# A nanobody against a DUF7344 domain

The target is a DUF7344 domain-containing protein from the archaeal order Halobacteriales. The site is formed by helices and their neighbouring loops, and mixes nonpolar and charged side chains.

Target sequence: MKNGVADGRADDSRAVPSPRDSESEAPPLSEDNLFDALSSKRGRYVLLALRRADGPVEIDDLVETVASWETGKPIDLVSQDHRKRVLTSLRHSQLPKLAMMGLIEYDETTVERDSYAEQADPYLDIAAARDQNVDL

Starting nanobody (VHH): QVQLVESGGGLVQPGGSLRLSCAASRSISDFFQMGWYRQAPGKERESVASHVLFAPPYYADSVKGRFTISRDNAKNTVYLQMNSLKPEDTAVYYCTTFVDVRQPDSWGQGTQVTVSS

The predicted pose of the binder on its target:
Amino acid sequence: MKNGVADGRADDSRAVPSPRDSESEAPPLSEDNLFDALSSKRGRYVLLALRRADGPVEIDDLVETVASWETGKPIDLVSQDHRKRVLTSLRHSQLPKLAMMGLIEYDETTVERDSYAEQADPYLDIAAARDQNVDL
Amino acid sequence: QVQLVESGGGLVQPGGSLRLSCAASRSISDFFQMGWYRQAPGKERESVASHVLFAPPYYADSVKGRFTISRDNAKNTVYLQMNSLKPEDTAVYYCTTFVDVRQPDSWGQGTQVTVSS
Repeated sequence: MKNGVADGRADDSRAVPSPRDSESEAPPLSEDNLFDALSSKRGRYVLLALRRADGPVEIDDLVETVASWETGKPIDLVSQDHRKRVLTSLRHSQLPKLAMMGLIEYDETTVERDSYAEQADPYLDIAAARDQNVDL
Repeated sequence: QVQLVESGGGLVQPGGSLRLSCAASRSISDFFQMGWYRQAPGKERESVASHVLFAPPYYADSVKGRFTISRDNAKNTVYLQMNSLKPEDTAVYYCTTFVDVRQPDSWGQGTQVTVSS
């Protein structure tokens, strides 16, 4: 993601309130890209699962977690057909998209957070806080 | 490592209500899935209710419409409101959290619920 130093001109790159981070090797993701990356519930579950795991996660375990979370069912009640659909979706949609944005890296067996992942954390926290407001 | 402490169990007549609480030793907002399991004598532990971020709560068929799970992140507490209790609900109830996919054993000590038959 190379845009040179300070992608330059404020006029050109629209009002960028996040100033000067041109000196860092990994410039901040734009808000549009962050929202795009976070637009999928399965994508948000991937990012949340990896944040909690504190290291690489086996893809099969990630699939079970996502399938369990999106249905609310305990892991042992998630069907094989549902796991297969989630696996197919992650491999063809969520994982490539998140990896392209530098949020994760993955191979055929594992997934883990990558250099941009922490930039998504504040947005995930807001979404989680709004969703968790379940009082009496 | 998180410590969970359940409370609110007791003896209640059929048709009665109880509210179980599960206090956590650290922020429960870090846990994507929290829930309640129960174990009756001579039976395996079974899921009763769970709540996962961004999803509606899950309930076992045997308790749907009678039990409600909720959480209060400010108090680090998960609740199970149990209404219309039946003798079949008699069990030790355990609170759970999942830190990751492979840590289903973050359990409290359990609280006994007895519905007189």

No measurements enter this account; all structures and outcomes are computed. Numbering runs sequentially along each chain and follows no antibody scheme. Every substitution is made in the binder and compared with the running best, initially the starting design, which has no reliably predicted pose.

## 1. Position 53, CDR2

The takeaway for phenylalanine in place of Leu53 is that predicted binding deteriorates. A flexible aliphatic side chain becomes a larger, rigid ring. Neither design docks convincingly, so crowding is only a conjecture.

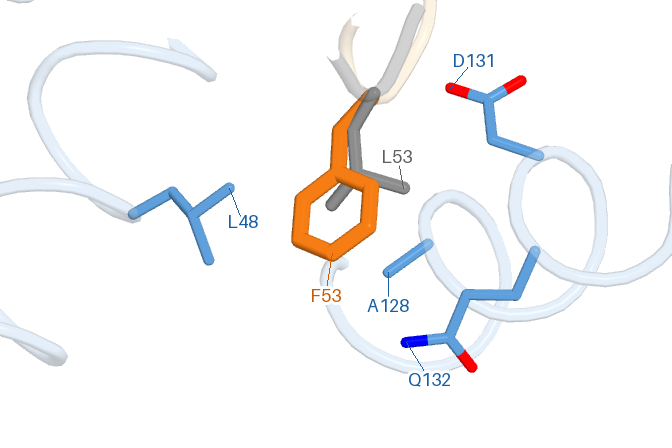
Phenylalanine replacing Leu53 near target Leu48 and Gln132, with the old side chain gray, the new one orange and target residues blue. Each close-up shows one of several predicted models, with close polar atoms joined by dashes; some don't hold up in repeat predictions, and the text doesn't count them.

## 2. Position 52, CDR2

With tyrosine in place of Val52, the modelled interface becomes weaker. The substitution adds considerable bulk and removes branching next to the backbone. The pose remains uncertain, and no contact can be blamed.

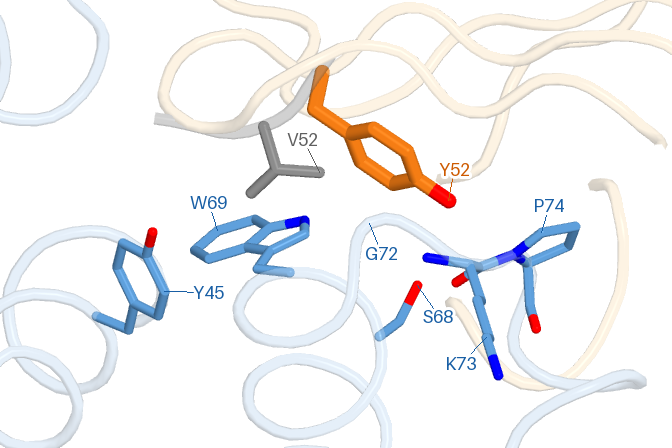
Tyrosine replacing Val52, with target Trp69, Lys73 and Pro74.

## 3. Position 58, CDR2

The variant with glutamine in place of Tyr58 is predicted to bind less tightly than the running best. Glutamine can still form hydrogen bonds but has no ring face for packing. That loss may matter, though there is no dependable pose to confirm it.

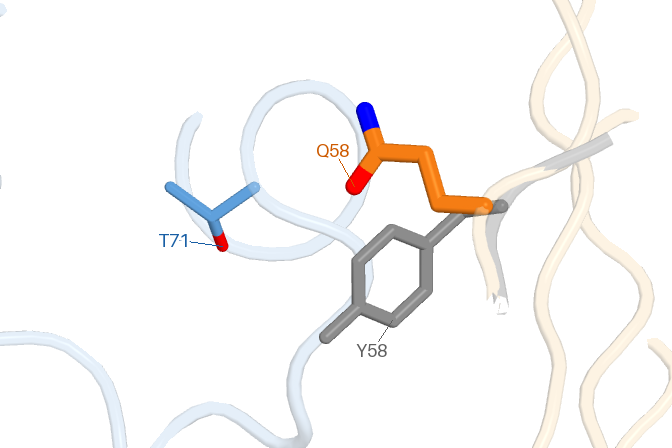
Glutamine replacing Tyr58 near target Thr71, with the old binder overlaid on the new pose.

## 4. Position 54, CDR2

Following substitution of alanine in place of Phe54, computed binding is reduced. Only a methyl group remains of a large hydrophobic side chain. Less buried surface is a plausible cause, but the binder's placement is unresolved.

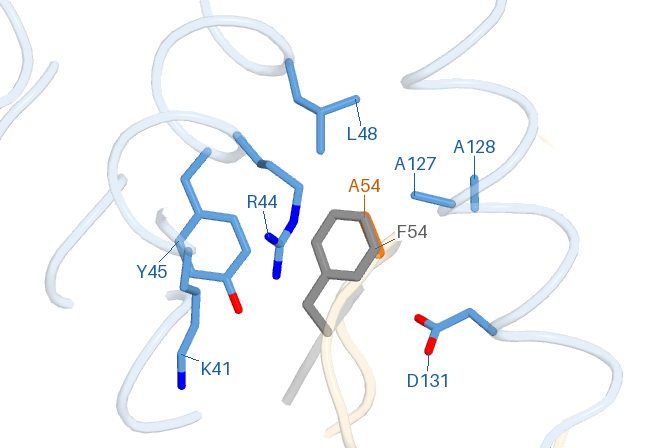
Alanine replacing Phe54, with target Tyr45, Leu48 and Ala128.

## 5. Position 99, CDR3

With isoleucine in place of Val99, predicted binding comes out about equal to the running best. Both residues are nonpolar and β-branched, and the extra carbon does nothing evident to settle the pose. The substitution is not retained.

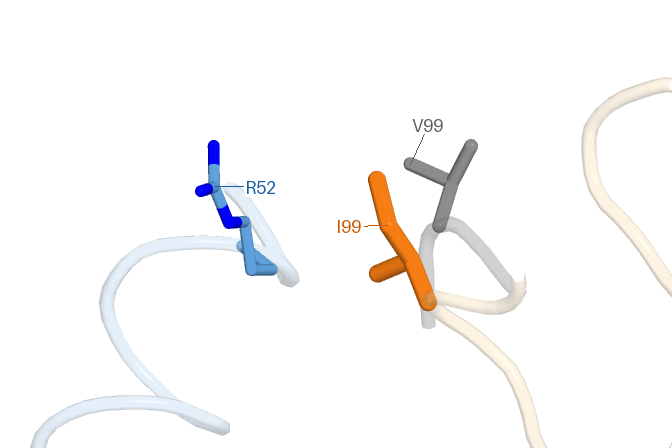
Isoleucine replacing Val99 near target Arg52.

## 6. Position 31, CDR1

For proline in place of Phe31, modelled binding holds steady. Removing an aromatic ring and constraining the backbone has little effect, which suggests that the ring contributes little in this still poorly docked binder. Phe31 stays.

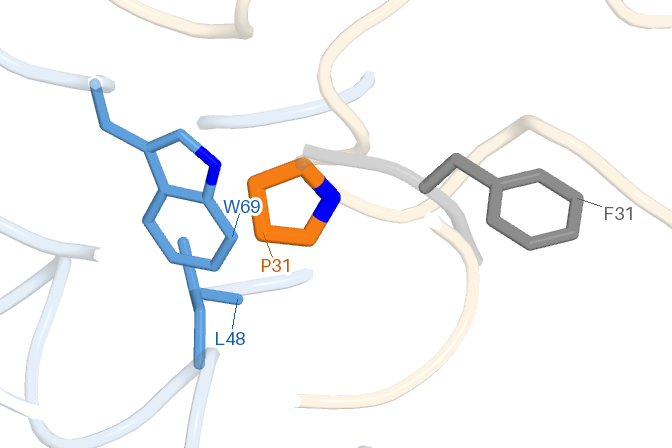
Proline replacing Phe31 near target Leu48 and Trp69, with the old binder overlaid on the new pose.

## 7. Position 58, CDR2

With leucine in place of Tyr58, the interface is expected to become weaker. Neither a polar nor an aliphatic replacement matches tyrosine, hinting that its ring or overall shape matters. Trustworthy contacts are again unavailable.

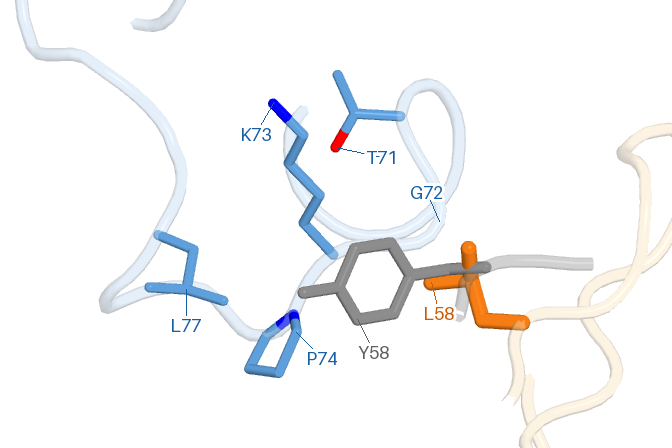
Leucine replacing Tyr58, with target Lys73, Pro74 and Leu77.

## 8. Position 54, CDR2

The variant with valine in place of Phe54 binds less tightly than the running best in the prediction. Read alongside alanine, this suggests that a small hydrophobic group is insufficient, although the pose is still undetermined.

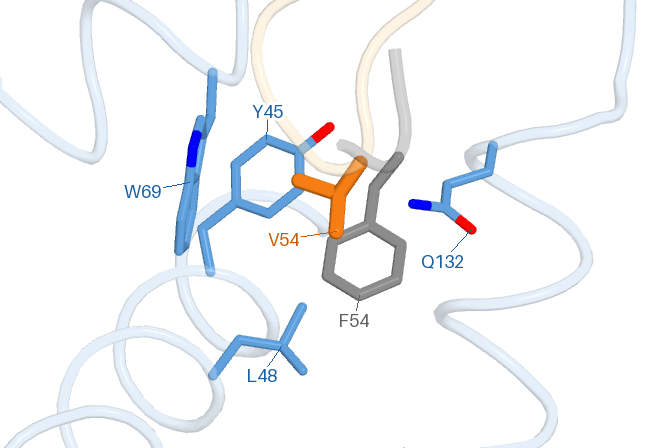
Valine replacing Phe54 near target Tyr45, Leu48 and Trp69, with the old binder overlaid on the new pose.

## 9. Position 31, CDR1

Tyrosine in place of Phe31 leaves computed binding essentially unaltered. The added hydroxyl brings no credible pose, and the position seems as indifferent to it as to proline. The starting design remains the running best.

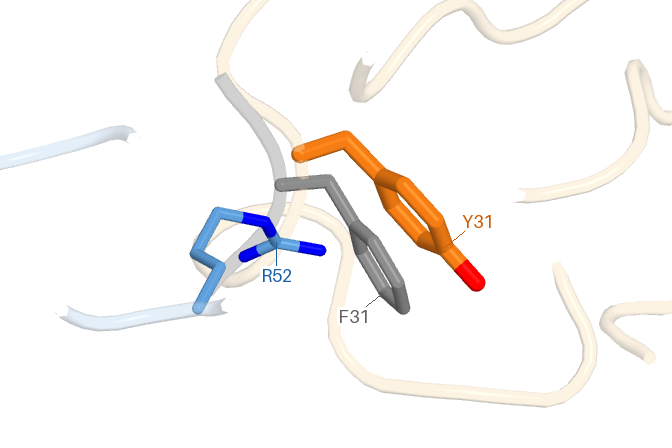
Tyrosine replacing Phe31 near target Arg52.

## 10. Position 98, CDR3

With isoleucine in place of Phe98, predicted binding comes out stronger than for the running best. An interpretable pose now emerges, in which Ile98 just grazes target Ile75. So light a touch hardly explains the gain; removing the bulky ring may instead allow the binder to seat itself. Ile98 is carried forward.

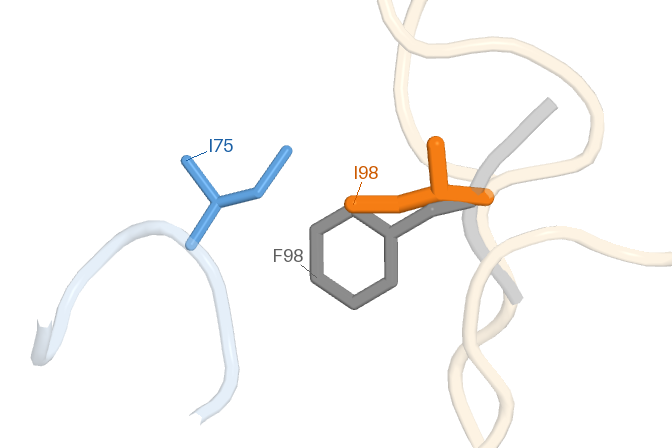
Isoleucine replacing Phe98 beside target Ile75, with the old binder overlaid on the new pose.

## 11. Position 101, CDR3

The takeaway for histidine in place of Val101 is that modelled binding deteriorates. Valine packs against target Ile75, whereas histidine lies against target Asp61. A hydrophobic pairing is apparently traded for a polar encounter that does not compensate. Val101 stays.

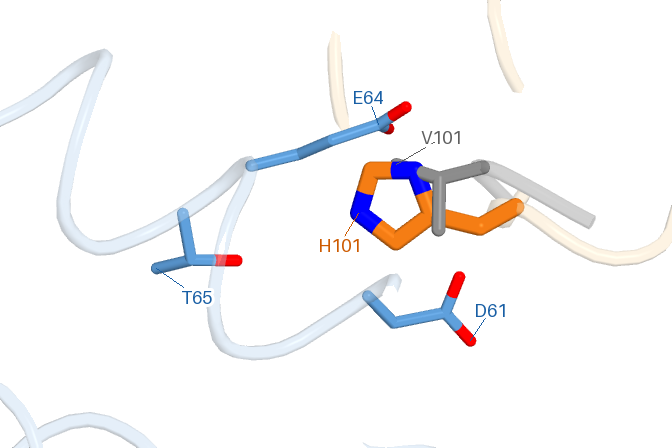
Histidine replacing Val101 near target Asp61, Glu64 and Thr65, with the old binder overlaid on the new pose.

## 12. Position 52, CDR2

With isoleucine in place of Val52, the predicted interface becomes stronger. Valine rests on target Trp69, while isoleucine meets Lys73 and Pro74 in the adjoining target loop. Binder framework residue Tyr37 also gains packing against target Asp76. One extra carbon seems to improve the fit to this loop, where the much larger tyrosine may have been excessive. Ile52 joins Ile98 in the running best.

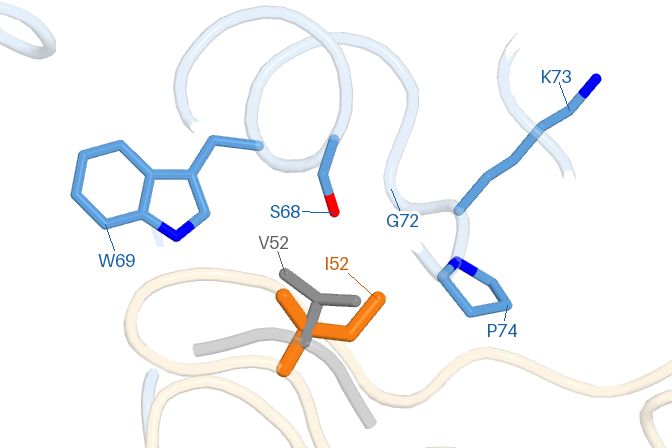
Isoleucine replacing Val52, with target Trp69, Lys73 and Pro74.

## 13. Position 33, CDR1

The variant with serine in place of Gln33 is predicted to bind far less tightly than the running best. Glutamine packs against target Pro74 and hydrogen-bonds to the backbone of target Ile75; serine keeps no lasting contact. Although also polar, it is presumably too short to span the gap. New packing between binder Ile52 and target Gly72 does not offset the loss, and Gln33 stays.

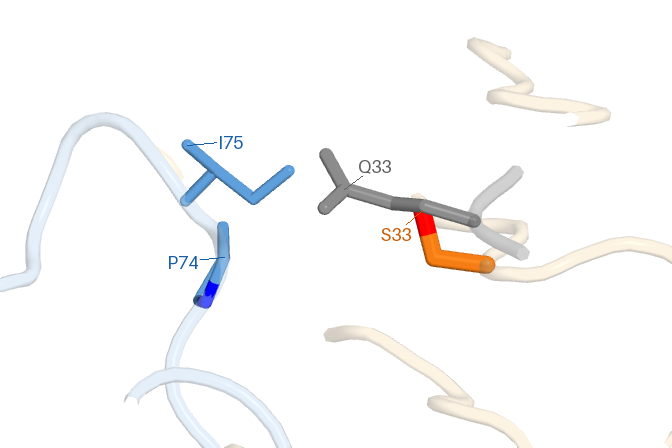
Serine replacing Gln33, with target Pro74 and Ile75.

## 14. Position 52, CDR2

Following substitution of leucine in place of Ile52, computed binding is reduced. Packing shifts along the target loop from Lys73 and Pro74 to Gly72 and Lys73. Because the residues are isomers, shape is the likely cause: moving the branch outward appears to cost the proline contact. Ile52 is kept.

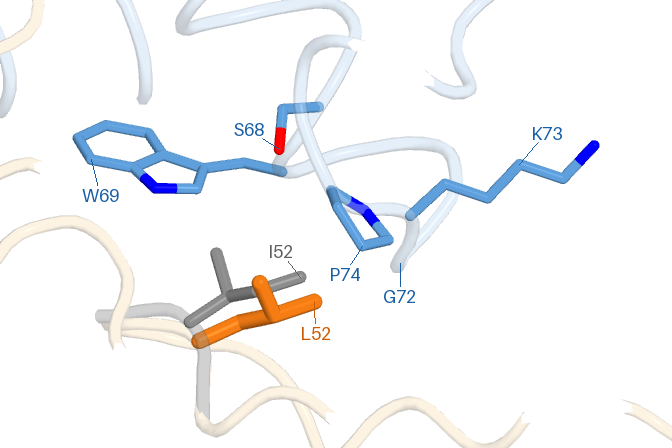
Leucine replacing Ile52, with target Gly72, Lys73 and Pro74.

## 15. Position 54, CDR2

With glycine in place of Phe54, predicted binding comes out weaker than for the running best. The ring packs among target Leu48, Trp69, Gln132 and Val134, while glycine merely brushes target Asn133, Val134 and Asp135. Together with alanine and valine, this implies that the largely hydrophobic patch needs a large side chain to cover it. Phe54 stays.

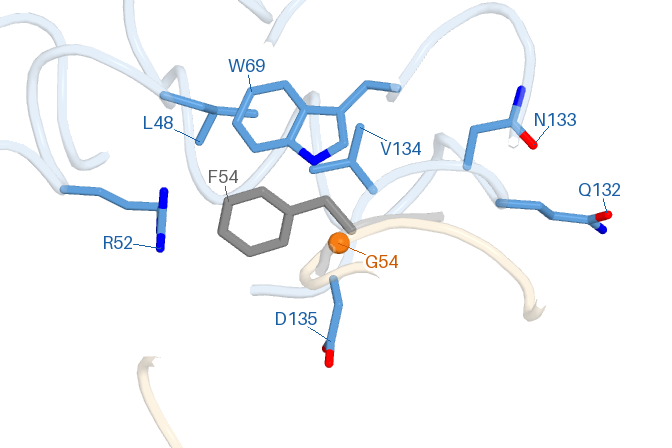
Glycine replacing Phe54, with target Leu48, Trp69, Gln132 and Val134.

## 16. Position 105, CDR3

For threonine in place of Asp105, modelled binding improves. Neither residue holds a contact with the target, so the effect appears indirect, perhaps through CDR3 conformation or the removal of a negative charge.

Elsewhere, binder Asp30 gains packing and a salt bridge with target Arg52, and binder Phe32 moves from target Ile75 to Ala49. Binder Val101 also leaves target Ile75, and binder Leu53 loses its backbone hydrogen bond to target Trp69. The rearrangement is favorable overall, and Thr105 is carried forward.

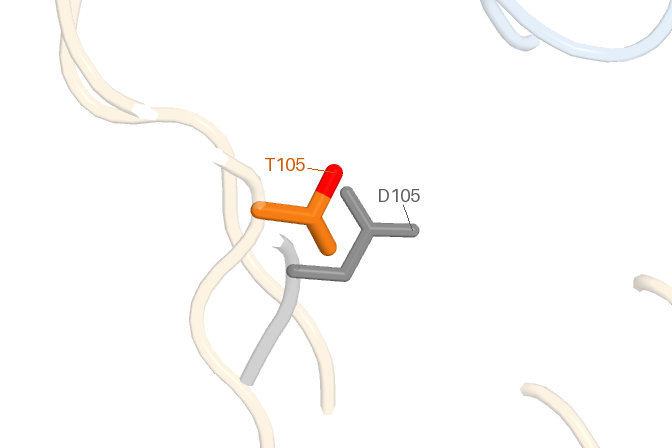
Threonine replacing Asp105, with no target residue near enough to draw.

## 17. Position 53, CDR2

With isoleucine in place of Leu53, the predicted interface is neither stronger nor weaker. Both isomers pack against target Trp69, and the loss of packing between binder Arg102 and target Ala53 carries no evident cost. The position seems to accept either aliphatic shape, though phenylalanine fared worse. Leu53 is retained.

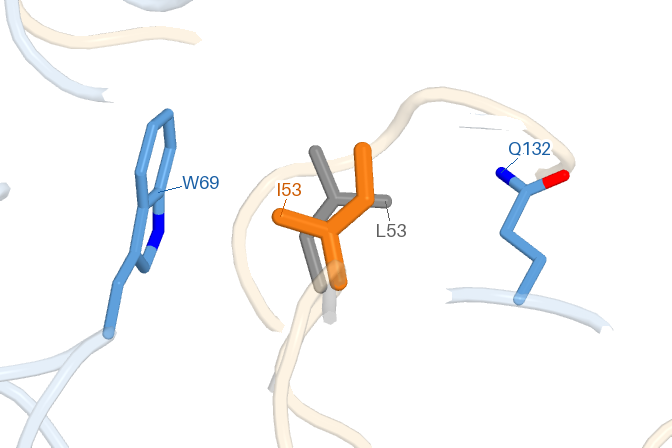
Isoleucine replacing Leu53, with target Trp69 and Gln132.

## 18. Position 99, CDR3

The variant with glutamate in place of Val99 is predicted to bind less tightly than the running best. Both residues hydrogen-bond to target Arg52 through their backbone, and glutamate adds no salt bridge. Binder Asp30, however, loses its salt bridge and packing with that arginine. Binder Phe32 shifts from target Ala49 to Ser68 and Ile75, and binder Leu53 gains packing on target Arg52. The new charge may disturb an arrangement that already satisfies the arginine. Val99 stays.

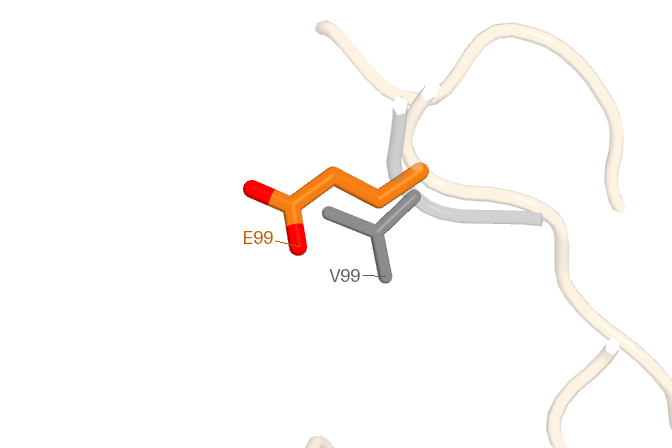
Glutamate replacing Val99, with the old binder overlaid on the new pose and no target residue near enough to draw.

## The resulting design

The best design overall is variant 16, which carries Ile52, Ile98 and Thr105. Its predicted binding is far better than that of the start, although confidence in the interface is only moderate.

Final sequence: QVQLVESGGGLVQPGGSLRLSCAASRSISDFFQMGWYRQAPGKERESVASHILFAPPYYADSVKGRFTISRDNAKNTVYLQMNSLKPEDTAVYYCTTIVDVRQPTSWGQGTQVTVSS

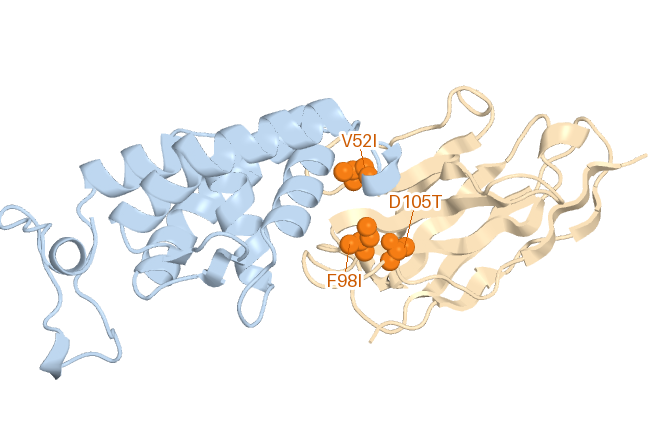
The whole final complex, with the target pale blue, the binder pale orange and side chains that differ from the start as orange spheres.

## What the target wants from a binder

On the target's helices, the predictions favor hydrophobic cover centred on Trp69. Binder position 54 calls for a large ring, with phenylalanine contacting target Tyr45, Leu48, Trp69 and Gln132. Position 53 suits leucine or isoleucine, and binder Phe32 adds packing on the same tryptophan.

Along the target stretch from Gly72 to Leu77, they favor precise shape and reach. Binder Gln33, the costliest residue to replace among those tried, reaches the backbone of target Ile75. Binder Ile52 and Tyr58 both meet target Pro74, Ile98 lies against target Ile75, and Tyr37 hydrogen-bonds to target Asp76.

Around target Arg52, the favored model pairs a salt bridge from binder Asp30 with a backbone hydrogen bond from position 99, where valine and isoleucine perform alike. Binder Arg26 places a like charge nearby, a possible liability that remains untested. Binder Val101 and Arg102 extend the interface to target Val57. Away from direct contact, threonine is preferred to aspartate at binder position 105.

In the binder, the predictions argue against shrinking Gln33 or Phe54, removing the ring of Tyr58, and placing aromatic bulk at 52, 53 or 98. They also disfavor leucine at 52, glutamate at 99 and histidine at 101.